The target is an Rv2179c-like 3'-5' exoribonuclease domain-containing protein.

Target sequence: MHHVMLDIETLDVKPSAVILVVAAVFFDPKTGQLGEEFEAAVSPQKEQDGRTIGLDTVAWWAKQSDEARKAAFNGSDSLKRVLTNLSRFMHMHSTDTVKVWGNGKEFDCAILEHAFQQLAMPCPWKFWHTQDVRTLVTLADLHGFNPKKSRPFEGTPHRALDDAKHQARYVADVVANCYFRHDAAPLP

Starting minibinder: SNTRKYNPAHLREYFEEGAEIVRRLKEEYGDEADEILDLMGDPNYDPDELEERIEEFFEEYFRRQ

Predicted structure:
């Protein structure tokens, strides 16, 4: 599988955001089959100097359940360790042609790319291989298909890995529903 | 702007301020506060209709500080 869906939890919406959780799941957009999974909580205390918070995002976290905050804020690994482990995960399960998805890519992909650059680490994907779930959903809507409403959520909503898996599944639903497959019957 | 440089030593203080924002938002907007908070904290949510209300709230909140 050469497609990976990212999902992250953060304390800001800007590329410089403090990162709390990183999740990734490989998938096949033609079949919807999910592959290898990655999830890591990041210490808010280690190697996040020079990143930012948004007080509106902090307010949102303050309203969340105690369980949600504990899950997101209990990471003990430094940002550098988590990004090192993410890079190893990407290298182990893909090639340099990997397509990397975000929802939107200007959030998930851009924030992680910023973090790799800020820490002087090579990013494990090429910036021109990033794919945008938001754009695909917009195109599906033009065909009268809402993939986010047609597939029931499996797992815990707002958990990064489960959100990533749900997004991967409904991206594949768009591919199947909107005749992006090469083996579809010719149109009249 | 409500963006701050992160100082991990002040994480508790950030949350105390966040909780106060939630209280004041609920006092001012009542039932709409939950939608405004989801919009603020969910970067995947498209805020077209509520963006101006969020900006007005934060401008007033920080003016009163």

Nothing here was measured in the lab; every structure and every outcome is a computed prediction.

## Mutant 1: A19L

Ala19, in the binder's first helix, only grazed the target's Ala62. Predicted binding after A19L remained comparable, and the starting design stayed the parent. The leucine did settle against Ala62, but the binder's Thr3, Tyr6 and Phe58 each lost a contact, which may have cancelled the gain.

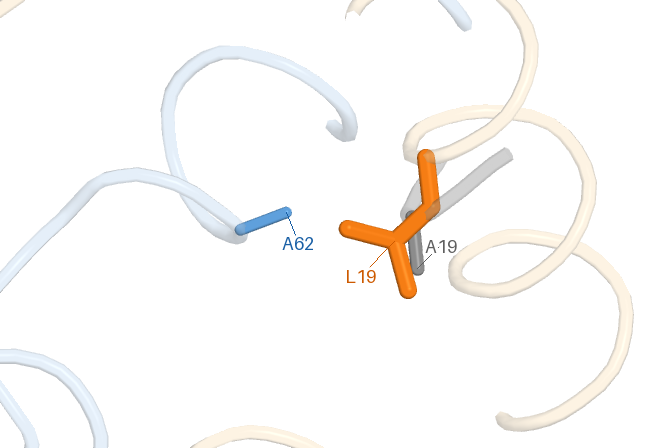
A19L beside target Ala62, with the old side chain gray, the new one orange and target residues blue. Here and below, any dashes link polar atoms that lie close in one sampled model; the text goes by what most predictions agree on, which may be fewer bonds.

## Mutant 2: N2K+F62L

Asn2, in the binder's N-terminal loop, lay against the target's Leu55 and Asp56, hydrogen-bonding to the backbone of the first and to the second as well. Phe62, in the binder's third helix, rested on Leu55. With N2K+F62L in place, the target was predicted to be engaged better than by the parent, and both mutations were carried forward.

Lys2 kept the backbone hydrogen bond and formed a salt bridge with Asp56, while Leu62 hardly reached Leu55. Pairing a positive charge with that carboxylate is an appealing explanation, but neither mutation was tested alone.

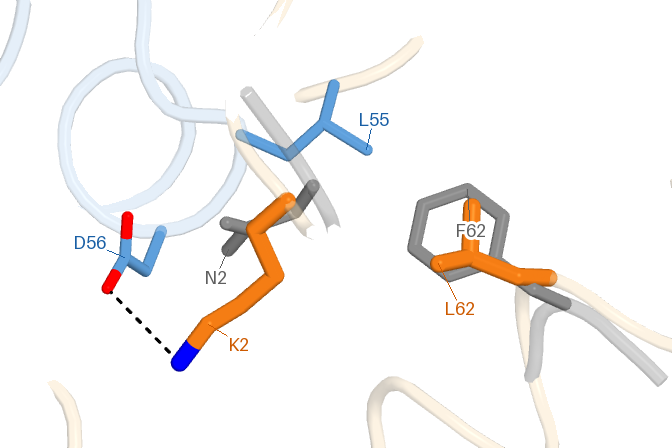
N2K and F62L with target Leu55 and Asp56.

## Mutant 3: L37M+L62F

Leu37, in the binder's second helix, sat against the target's Ala59, Trp60 and Lys63, while binder Leu62 just brushed target Leu55. Modelled binding after L37M+L62F was much weaker, and the parent was kept.

Met37 held only Lys63, and the restored Phe62 found no stable partner. The binder's Lys2, Leu11 and Phe15 also lost contacts. A flexible methionine may fit this patch less well than a branched leucine, though the reversion at 62 could share the blame.

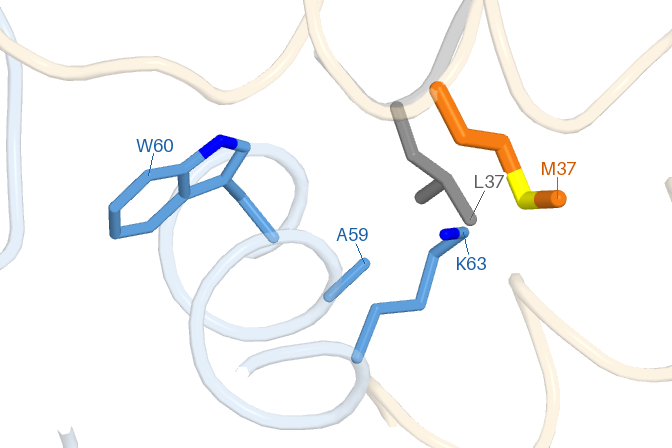
L37M with target Ala59, Trp60 and Lys63.

## Mutant 4: D38E+P43E

Asp38, in the binder's second helix, and Pro43, in the following loop, made only glancing contact with the target's Trp60 and Arg134, respectively. The predicted outcome for D38E+P43E was a large loss of affinity, so neither was retained.

The mutant could not be placed reliably on the target. Replacing proline may have loosened the loop, or the longer acid at 38 may have fitted poorly; the two cannot be separated.

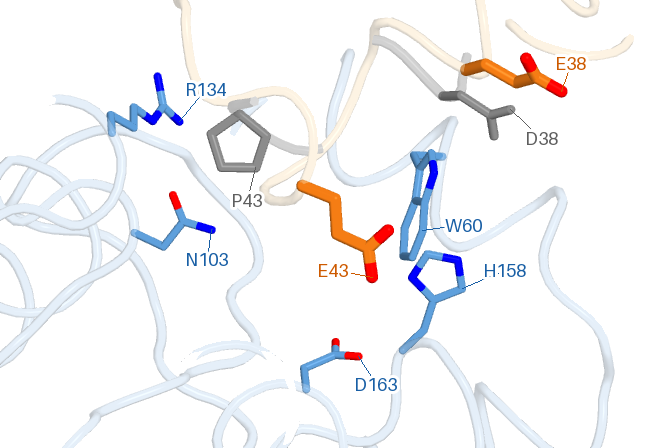
P43E and D38E laid onto the parent's pose, with target Trp60, Asn103, Arg134, His158 and Asp163.

## Mutant 5: E28L

Glu28, in the binder's first helix, had no persistent contact with the target. Predicted affinity for E28L was improved, and this mutant became the parent. Leu28 did not engage the target either, so the contacts offer no explanation. Leucine may stabilize the helix or its packing within the binder.

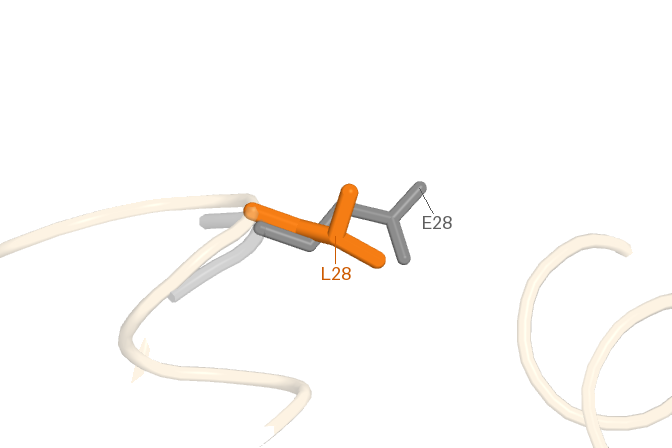
E28L, with no target residue near enough to draw.

## Mutant 6: G41A

Gly41, in the binder's second helix, just skimmed the target's Trp60. Computed binding after G41A deteriorated sharply, and the parent stood.

The new methyl group lay against Trp60, so an added contact came with a worse result. Glycine probably lets the helix approach the indole ring closely, or permits a backbone conformation that residues with side chains adopt less easily.

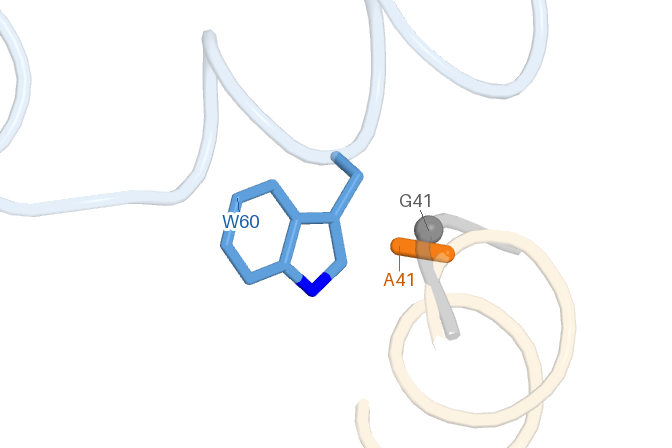
G41A beside target Trp60.

## Mutant 7: L37F

The binder's Leu37 rested on the target's Ala59 and Lys63 in the current parent. With L37F in place, the target was predicted to be engaged far less well, and leucine stayed.

Phe37 kept both partners and added packing and a backbone hydrogen bond with Trp60, while binder Val22 reached Lys63. These gains do not account for the decline. Taken with the methionine mutant, it suggests that leucine's shape matters more than hydrophobic bulk.

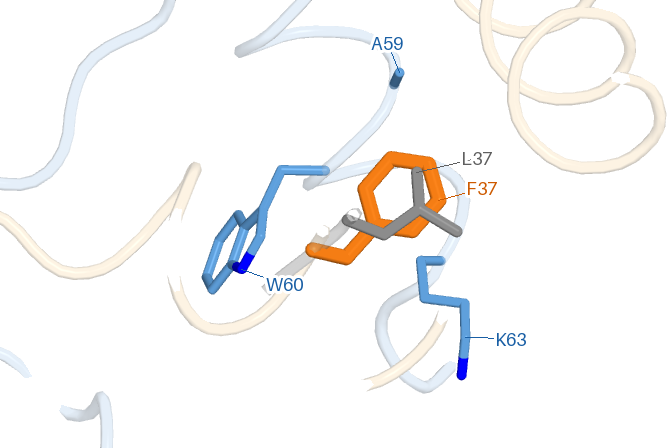
L37F with target Ala59, Trp60 and Lys63.

## Mutant 8: Y6F+F15T

Tyr6, in the loop after the binder's short strand, nestled among the target's Val18, Pro44, Gln48, Thr52 and Ile53, and hydrogen-bonded to the backbones of Pro44 and Arg51. Phe15, in the binder's first helix, lay against target Trp61, Arg69 and Phe73. Binding after Y6F+F15T was predicted to be much weaker, and the pair was discarded.

No dependable pose emerged. Phenylalanine lacks the hydroxyl that presumably reached Pro44, and threonine is too small to replace a ring in an aromatic cluster. Either loss might have sufficed.

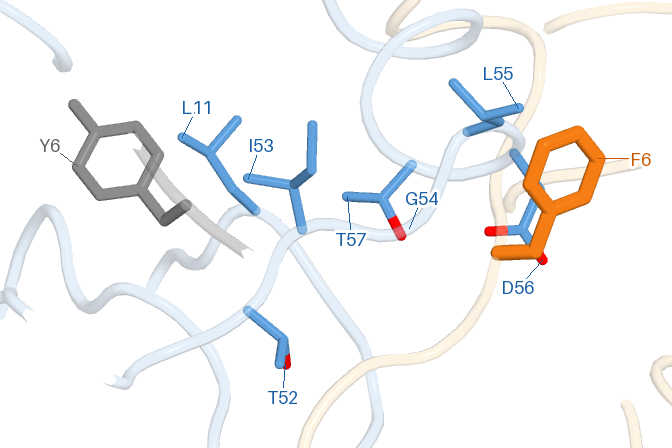
Y6F laid onto the parent's pose, with target Leu11 and the stretch from Thr52 to Thr57.

## Mutant 9: R4Y+F15A

Arg4, in the binder's strand, paired backbone to backbone with the target's Ile53 and leaned on Ile53 and Leu55. The binder's Phe15 still contacted target Trp61, Arg69 and Phe73. For R4Y+F15A the prediction was a large loss of affinity, leaving the parent unchanged.

Again the binder had no well-defined placement. Both mutants that shrank Phe15 fared badly, which suggests its ring is an anchor, although each carried a second mutation.

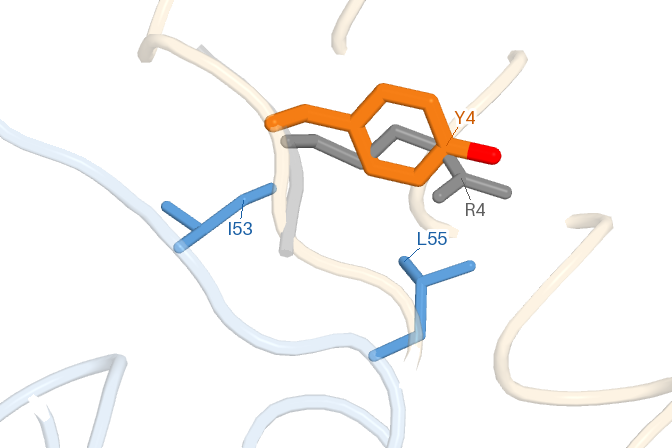
R4Y with target Ile53 and Leu55.

## Mutant 10: M40Y

Met40, in the binder's second helix, lay against the target's Asp56. Predicted affinity for M40Y was severely compromised, and methionine was kept. Tyr40 touched the same residue, so the contacts leave the drop unexplained. A rigid ring may be harder to accommodate here than a slender, flexible chain.

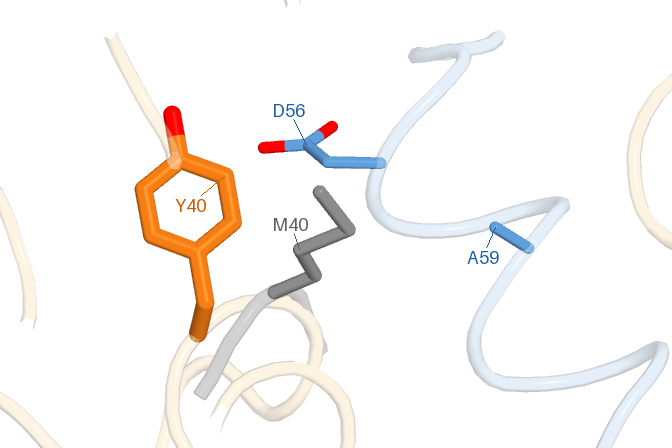
M40Y with target Asp56 and Ala59.

## Mutant 11: P47D+E60D

Neither Pro47, in the binder's loop before the third helix, nor Glu60, within that helix, had a lasting contact with the target. Predicted binding after P47D+E60D improved, and both mutations passed into the parent.

The aspartates also stayed clear of the target, but the binder's Asn44 gained a hydrogen bond to the backbone of target Asn103. Asp47 may have let the nearby loop settle differently, though its effect was not isolated from that of Asp60.

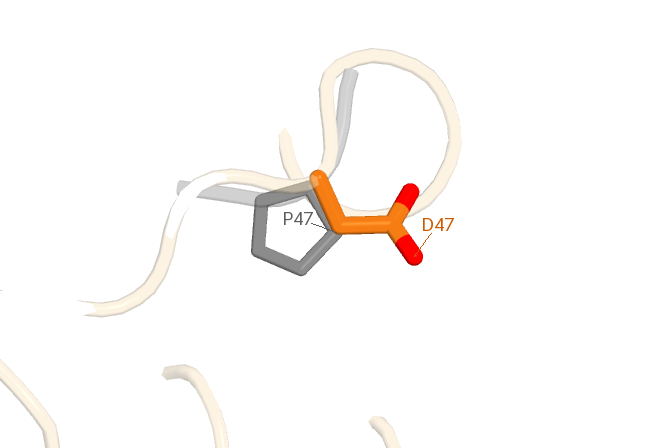
P47D, with no target residue near enough to draw.

## Mutant 12: E17V+G41D

Glu17, in the binder's first helix, leaned on the target's Leu55, and binder Gly41 lightly touched target Trp60. With E17V+G41D in place, modelled engagement of the target was far poorer than the parent's, and neither mutation was kept.

The prediction gave no trustworthy pose. Since even alanine was costly at 41, a larger, charged aspartate is a likely culprit. Valine, which suits helices poorly, may have contributed.

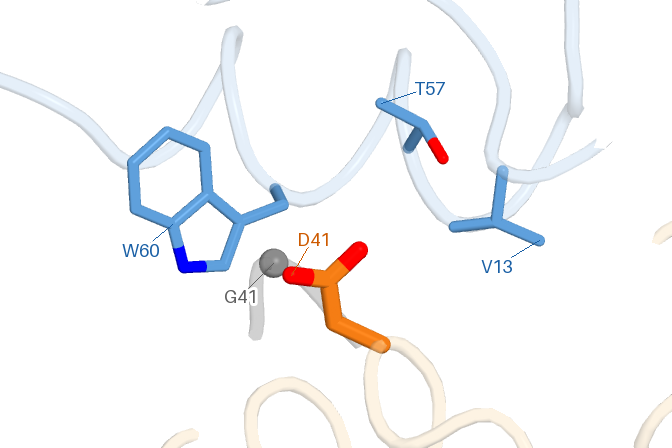
G41D with target Val13, Thr57 and Trp60.

## Mutant 13: F58S

Phe58, in the binder's third helix, covered the target's Leu55 and Asp56. Computed binding after F58S was much weaker, so phenylalanine remained.

Ser58 made no lasting contact. The salt bridges from binder Lys2 to target Asp56 and from binder Asp34 to target Lys63 disappeared, while the binder's Phe15 and Leu37 picked up contacts along the same target helix. Removing the ring seems to have let the binder shift into a less favorable fit.

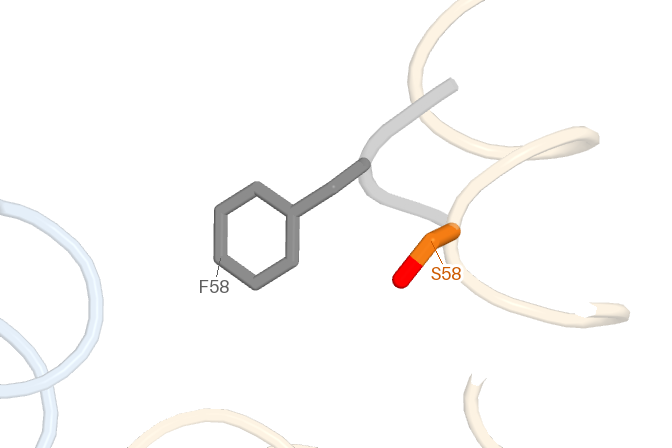
F58S with the old binder laid onto the new pose and no target residue near enough to draw.

## Mutant 14: Y6E

The binder's Tyr6 occupied the site formed by the target's Val18, Pro44, Gln48, Thr52 and Ile53, with hydrogen bonds to the Pro44 and Arg51 backbones. The predicted outcome for Y6E was a large loss of affinity, and tyrosine was retained.

This mutation alone left the binder without a credible pose. Glutamate probably cannot fill the space of the ring, and it brings a charge into partly nonpolar surroundings.

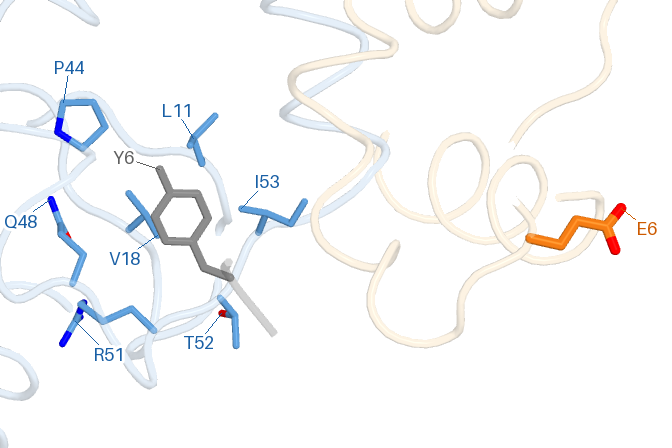
Y6E laid onto the parent's pose, with target Leu11, Val18, Pro44, Gln48, Arg51, Thr52 and Ile53.

## Mutant 15: K2N+M40Y

The binder's Lys2 lay along the target's Leu55 and Asp56, with a backbone hydrogen bond to the former and a salt bridge to the latter. Binder Met40 also touched Asp56. Predicted affinity for K2N+M40Y was badly compromised, and the parent was kept.

Asn2 held Leu55 but lost Asp56. Tyr40 hydrogen-bonded to Asp56 and, through backbone, to Trp60, while the binder's Leu37, Pro43 and Asn44 each lost a contact. M40Y had already been damaging alone, so the decline cannot be pinned on the missing salt bridge.

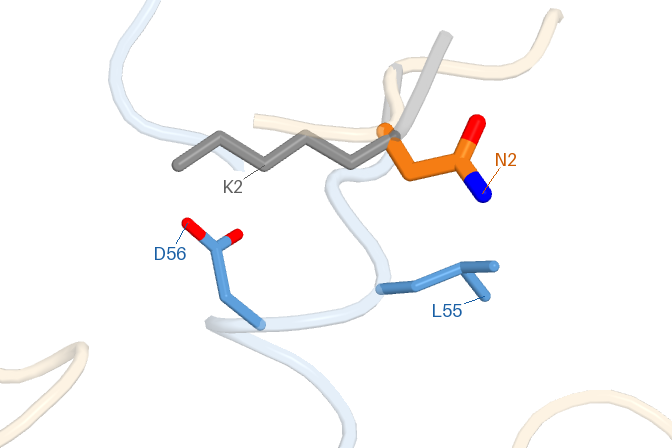
K2N with target Leu55 and Asp56.

## What the predictions favor

The best design was mutant 11, carrying N2K, E28L, P47D, E60D and F62L. It had a confidently modelled interface and was predicted to bind far better than the starting design.

Final sequence: SKTRKYNPAHLREYFEEGAEIVRRLKELYGDEADEILDLMGDPNYDDDELEERIEEFFEDYLRRQ

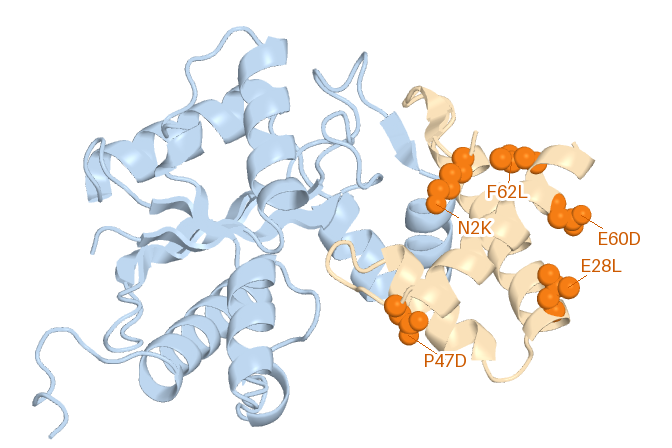
The final complex, with the target pale blue, the binder pale orange and the side chains that differ from the start as orange spheres.

The predictions favor a binder whose N-terminal residues 2, 4 and 6 pair with the target's backbone at Leu55, Ile53 and Arg51. Position 6 wants tyrosine, with its ring among Val18, Pro44 and Ile53 of the target, and position 58 wants a large hydrophobic group such as phenylalanine over Leu55 and Asp56. Paired mutations also point, less firmly, to an aromatic at 15 against the target's Trp61 and Phe73, and to lysine at 2 facing Asp56.

Along the binder's second helix, fit appears to matter more than size. The models prefer leucine at 37, methionine at 40 and glycine at 41, with Asp34 and Asp38 meeting the target's Lys63. In the loop beyond, the final design sets Pro43 on the target's Phe107 and Asn44 against Asn103, with backbone hydrogen bonds to Arg134.

The changes to avoid are shrinking the aromatic anchors, putting rings at 37 or 40, and adding a side chain at 41. Every predicted gain included a mutation with little or no target contact, so positions that may shape the binder itself deserve attention too.